Mutating a nanobody against a molybdopterin synthase sulfur carrier subunit

The target is the molybdopterin synthase sulfur carrier subunit from TACK group archaea, or possibly one domain of it.

Target sequence: MKITVVLAGAFREVAGEKELIEELPEGASLKDLISALASRYDDLFEDIAGRSGEVSRDVALIVNNAFVFKLDRKLKDGDRVIISDLIEVSLGGG

Starting nanobody, numbered sequentially along the chain: EVQLVESGGGLVQAGGSLRLSCAASGRTFGFYYMGWFRQAPGKERTFVARIRMRFRTKYYADSVKGRFTISRDNAKNTVYLQMNSLKPEDTAIYYCAATRSYAGTGEYEYWGQGTQVTVSS

Structure prediction before any mutation:
Amino acid sequence: MKITVVLAGAFREVAGEKELIEELPEGASLKDLISALASRYDDLFEDIAGRSGEVSRDVALIVNNAFVFKLDRKLKDGDRVIISDLIEVSLGGG
Amino acid sequence: EVQLVESGGGLVQAGGSLRLSCAASGRTFGFYYMGWFRQAPGKERTFVARIRMRFRTKYYADSVKGRFTISRDNAKNTVYLQMNSLKPEDTAIYYCAATRSYAGTGEYEYWGQGTQVTVSS
Repeated sequence: MKITVVLAGAFREVAGEKELIEELPEGASLKDLISALASRYDDLFEDIAGRSGEVSRDVALIVNNAFVFKLDRKLKDGDRVIISDLIEVSLGGG
Repeated sequence: EVQLVESGGGLVQAGGSLRLSCAASGRTFGFYYMGWFRQAPGKERTFVARIRMRFRTKYYADSVKGRFTISRDNAKNTVYLQMNSLKPEDTAIYYCAATRSYAGTGEYEYWGQGTQVTVSS
């Protein structure tokens, strides 16, 4: 199956790519997608999740317009996954 | 338990260079920033540089911009401070610090013991 990956924010800047296509076996999860990306990029995609599978607080993962907070999410052919950094609102409107 | 250990300090003539290292050990998962701070005799501790660990984004105090470079190793266990064109006013104890806050600008939770840097004229 083919997954469209959109890199945003600091992920886009470091990777030098806006969008890419990953081919994965049918039934693959978001964890499998992250593992495939980690093999293509040095340490950029390391430690995206902790031991229990929760997404790191500095990362946003969005699958088809919905935030995902665990890597066990199953993917389907043609899914669109956005990967972006999160910054705590220390610059906030206040 | 977390430990940060600085090394590489010493005595150097003005215009010289030093490279500081900070080795992190223990539970380092979730260290979103690591940084360097310094404290001159009789002064408050001040920010020098920090690095956003995942992205290697680097931030510097204006007083060291262009002279100092922060970096990290690929394993994310060690950060470095390359200090070039050193001036007597760079004389201080240099502290390594780390935070699990993804903002980077607040108080840091983990601190090393410091390493002395002395720049003679």

All structures and effects here are computed from models of the binding interface, not measured.

1. The first design combines F29→D in CDR1 with R52→L in CDR2, and scores far below the starting nanobody, which remains the reference. Originally, F29 rests against target D47, A49 and G50, while R52 forms a salt bridge with target D85. The mutant cannot be placed reliably. An acid near D47 and the loss of the salt bridge are both plausible causes.

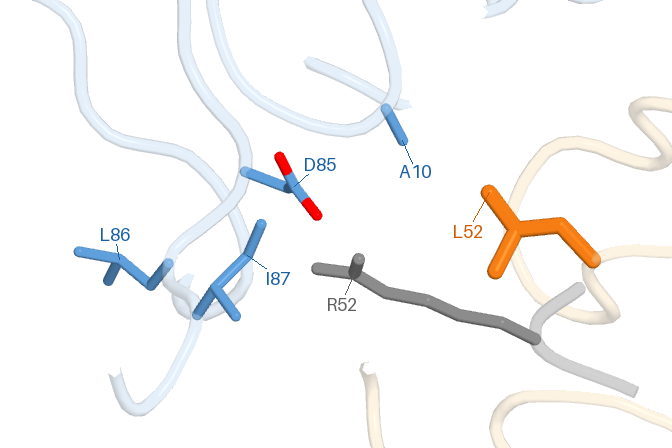
R52→L near target A10, D85, L86 and I87, with the old side chain gray, the new one orange and target residues blue. Dashes in these pictures mark polar contacts in a single prediction; the text counts only contacts that most of the models share.

2. F29→V in CDR1 is expected to hurt binding. Where phenylalanine covers target D47, A49 and G50, valine only grazes D47, and the nanobody's Y32 also stops leaning on target R57. Valine is hydrophobic too, but seems too short to span this patch.

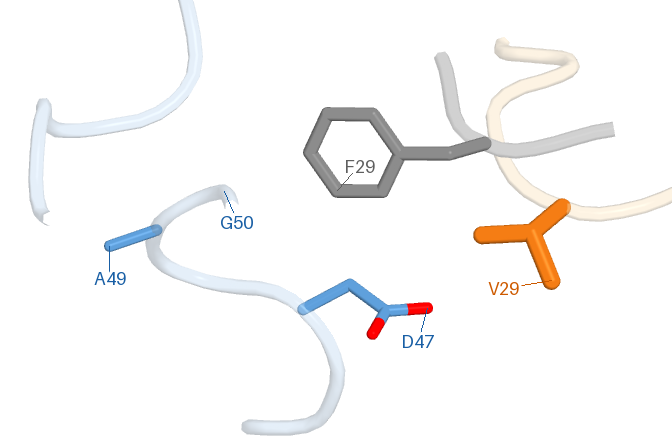
F29→V beside target D47, A49 and G50.

3. R54→L in CDR2 is strongly disfavored by the calculation. The arginine lies against target F11 and V59, hydrogen-bonds to the backbone of E46 and D47, and pairs its charge with D58. Leucine can offer only nonpolar contact, which probably explains why no dependable binding mode emerges.

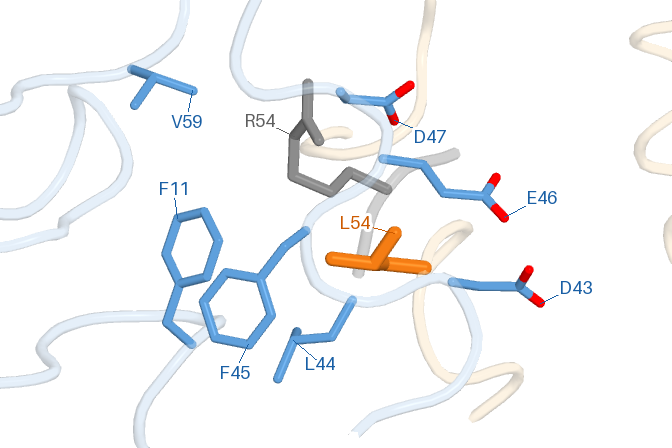
R54→L among target F11, E46, D47 and V59.

4. With Y102→K in CDR3, the design comes out far behind in the prediction. Tyrosine sits against target R57, D58, I87 and E88, whereas the lysine variant has no well-defined position on the target. Despite the nearby acids, repulsion from R57 may make a positive charge unwelcome.

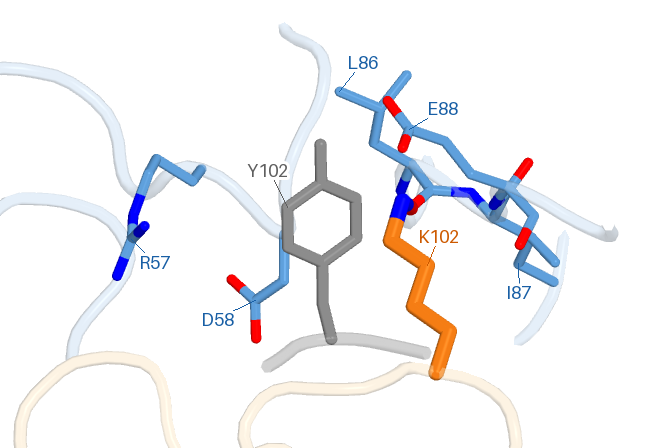
Y102→K near target R57, D58, I87 and E88.

5. Pairing Y32→E in CDR1 with Y102→F in CDR3 scores far below the reference, with no trustworthy complex. Y32 normally hydrogen-bonds to target S56 and the backbone of R57, and lies against R57 and D58. Glutamate removes that ring and brings an acid near D58, while Y102→F removes only a hydroxyl. This design alone cannot separate their effects.

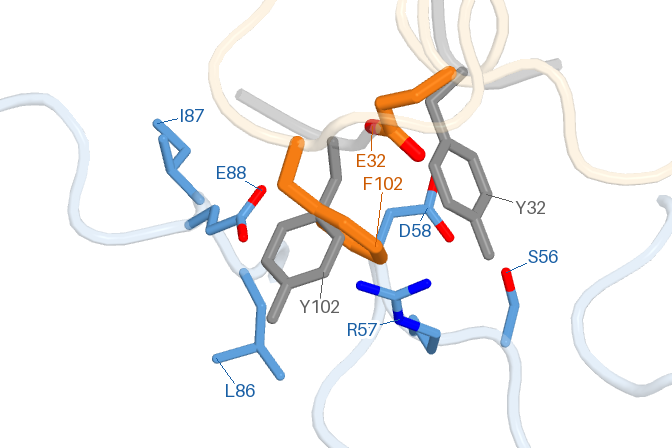
Y32→E and Y102→F laid onto the reference pose, near target S56, R57, D58 and E88.

6. T99→S in CDR3 is expected to help, and becomes the new reference. Neither threonine nor serine touches the target consistently, but the nanobody's Y102 gains a contact with target L86. Removing a methyl group may let the loop settle differently, an indirect effect.

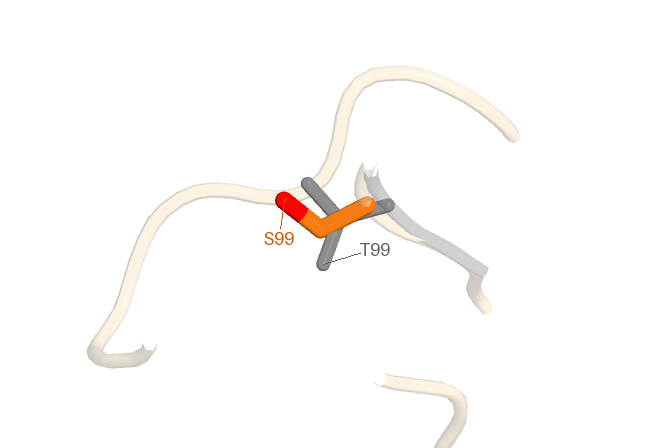
T99→S, with no target residue close enough to be drawn.

7. The calculation disfavors T105→S in CDR3, so threonine stays. Its light touch on target S90 disappears, and the nanobody's A103 loses contact with target E88. The branched side chain may help hold this stretch of the loop in place.

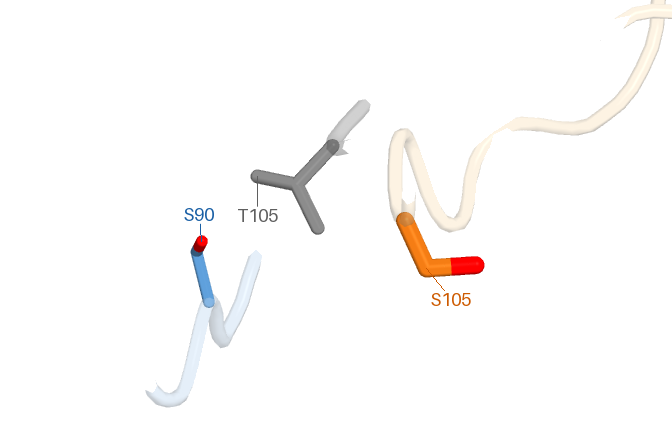
T105→S near target S90.

8. A103→T in CDR3 scores about level with the reference and is not adopted. Alanine rests on target E88, while threonine only brushes it. The added methyl and hydroxyl appear to be tolerated without finding a useful partner.

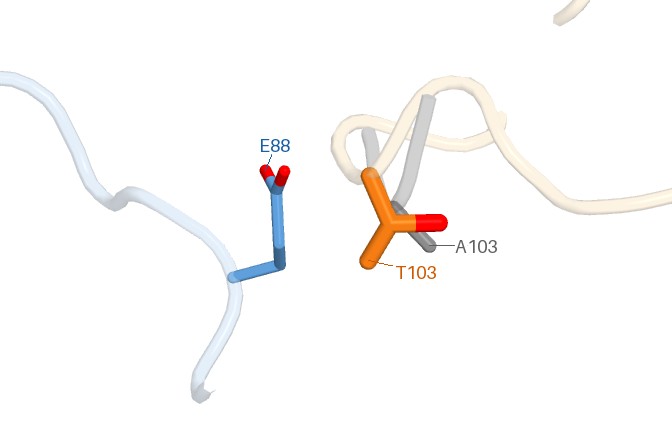
A103→T beside target E88.

9. F55→Q in CDR2 is expected to hurt badly. Phenylalanine nestles among the target's hydrophobic A10, F11, V14 and L44, and also touches D85. With glutamine, the model finds no convincing complex, probably because a polar amide is a poor substitute for a ring in such oily surroundings.

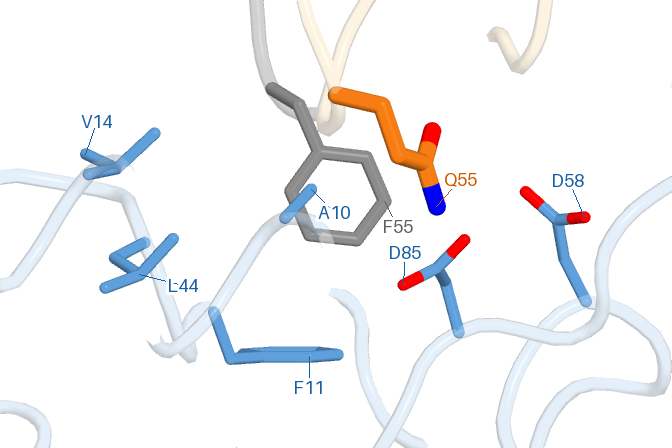
F55→Q among target A10, F11, V14, L44 and D85.

10. Together, F31→I in CDR1 and A103→T in CDR3 come out ahead in the prediction, and both enter the reference. Position 31 has no stable target contact before or after, T103 rests on target E88 as alanine did, and the nanobody's F29 gains target S56. Since A103→T alone was neutral, the benefit seems to need F31→I, alone or in combination, perhaps through a shift in CDR1.

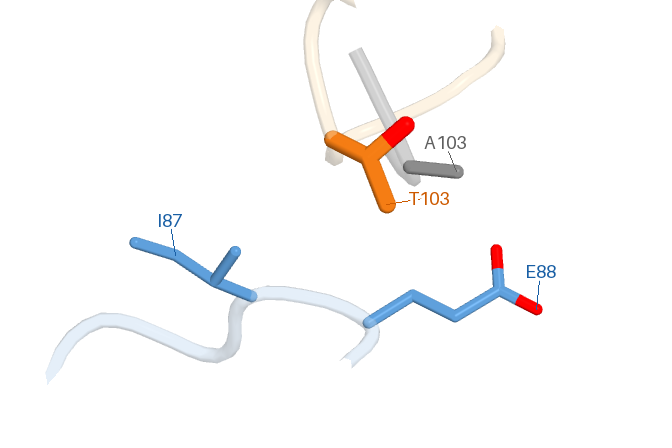
A103→T near target I87 and E88.

11. Y102→F in CDR3, now on its own, leaves the prediction essentially unchanged, and the reference keeps tyrosine. Phenylalanine preserves the contacts with target R57, D58, L86 and E88 and adds I87. The hydroxyl looks dispensable, which points to Y32→E as the likelier problem in design 5, although the background has since changed.

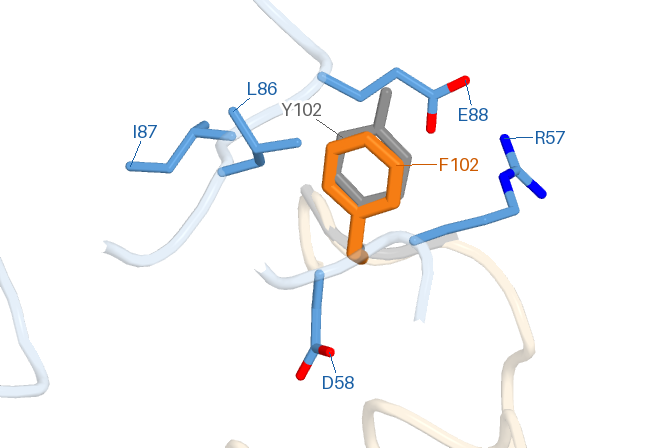
Y102→F against target R57, D58, L86, I87 and E88.

12. Y102→E in CDR3 scores above the reference and replaces it. Glutamate gives up the ring's contacts with target D58, L86 and E88, but stays against R57 and forms a salt bridge with it. A matched charge apparently outweighs broader contact here, which also fits the poor result with lysine.

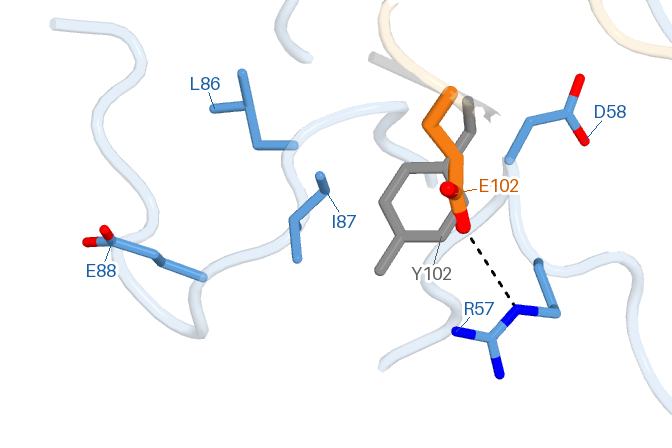
Y102→E near target R57, D58, L86 and E88.

13. F29→P in CDR1 falls far behind in the prediction. Phenylalanine's contacts with target D47, A49, G50 and S56 all vanish, and the nanobody's R52 no longer sits snugly against target D85. Like valine, proline probably lacks the reach, and its constrained backbone may also distort the loop.

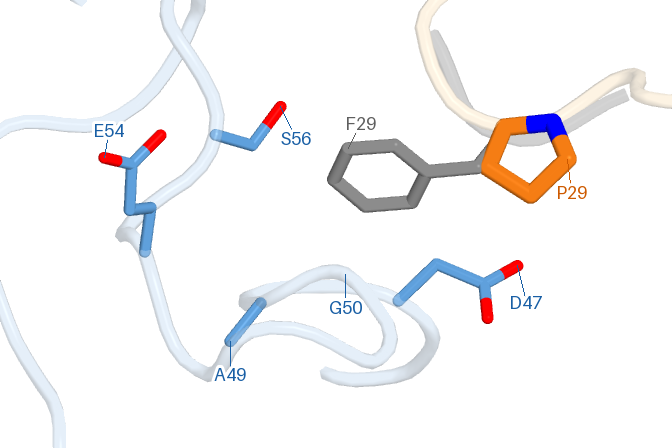
F29→P near target D47, A49, G50 and S56.

14. The combination of R54→Y in CDR2 and E102→T in CDR3 is heavily disfavored, and its placement is uncertain. In the reference, R54 forms a salt bridge with target D58 and hydrogen-bonds to the backbone of L44, E46 and D47, while E102 pairs with target R57. Neutral replacements can make neither salt bridge, and either loss could contribute.

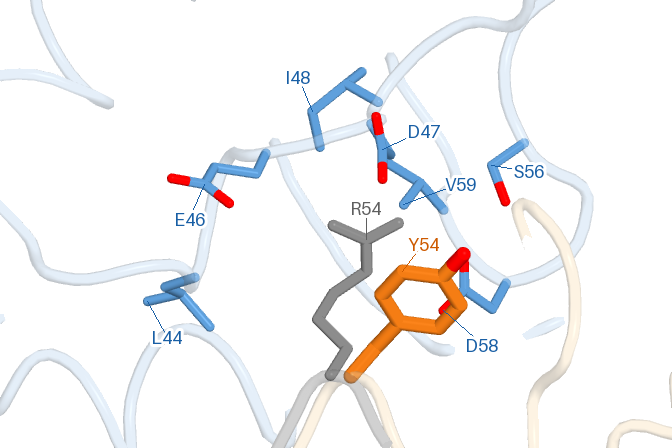
R54→Y laid onto the reference pose, among target L44, E46, D47 and D58.

15. R54→H with R56→K, both in CDR2, is expected to weaken binding greatly. No reliable complex is found. Histidine is shorter than arginine and mostly uncharged, so it is unlikely to reproduce the bonds to target D58 and the nearby backbone. Lysine could in principle keep R56's salt bridge to target D43. Suspicion therefore leans toward position 54, though neither mutation is isolated.

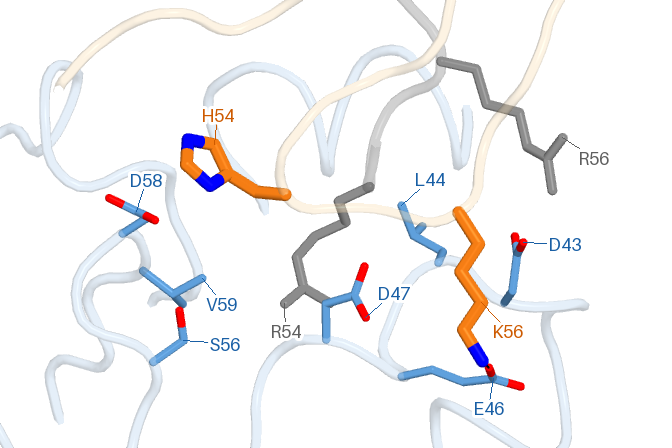
R54→H and R56→K near target D43, E46, D47 and D58.

16. A design carrying Y32→R in CDR1 and E102→W in CDR3 scores well below the reference, a large drop with no settled binding mode. Both original residues engage target R57, Y32 through close contact and a backbone hydrogen bond, E102 through a salt bridge. Arginine may repel R57, and tryptophan cannot pair with its charge, but their separate costs are unknown.

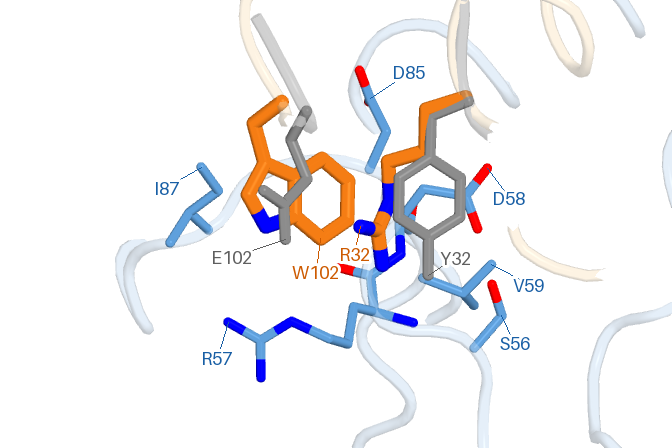
Y32→R and E102→W laid onto the reference pose, near target S56, R57 and D58.

17. F29→M in CDR1 plus R52→N in CDR2 comes out far behind, and the model cannot dock it with confidence. Flexible methionine replaces the ring lying over target D47, A49, G50 and S56, and neutral asparagine cannot keep the salt bridge to target D85. As in design 1, both positions change at once, so the contribution of R52 remains unresolved.

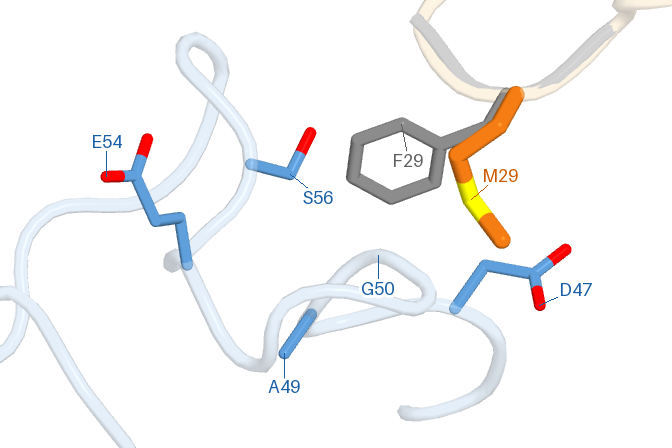
F29→M laid onto the reference pose, near target D47, A49, G50 and S56.

The best design overall is design 12, carrying F31→I, T99→S, Y102→E and A103→T. It scores far above the starting nanobody, and its predicted interface is moderately confident.

Its sequence: EVQLVESGGGLVQAGGSLRLSCAASGRTFGIYYMGWFRQAPGKERTFVARIRMRFRTKYYADSVKGRFTISRDNAKNTVYLQMNSLKPEDTAIYYCAASRSETGTGEYEYWGQGTQVTVSS

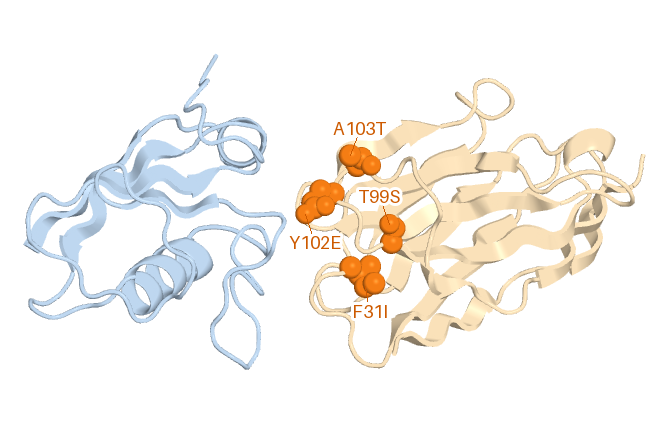
The final complex, with the target pale blue, the nanobody pale orange and the side chains that differ from the start as orange spheres.

Against this target, the predictions favor a binder anchored by CDR2, with phenylalanine at 55 in the target's hydrophobic A10, F11, V14 and L44 patch, and arginine at 54 reaching target D58 and the neighboring backbone. In CDR1, they favor a large ring at 29 over target D47, A49 and G50. Y32, beside target S56 and R57, also looks worth keeping, as do the salt bridges from R52 to target D85 and from R56 and framework R72 to target D43, though none of these was mutated alone.

In CDR3, position 102 does best with glutamate facing target R57, tolerates tyrosine or phenylalanine, and fares poorly with lysine. Serine at 99, threonine at 105 and the I31 and T103 pair are also favored, probably through loop shape. The calculations argue against shrinking F29, making F55 polar, replacing R54 or placing a positive charge at 102.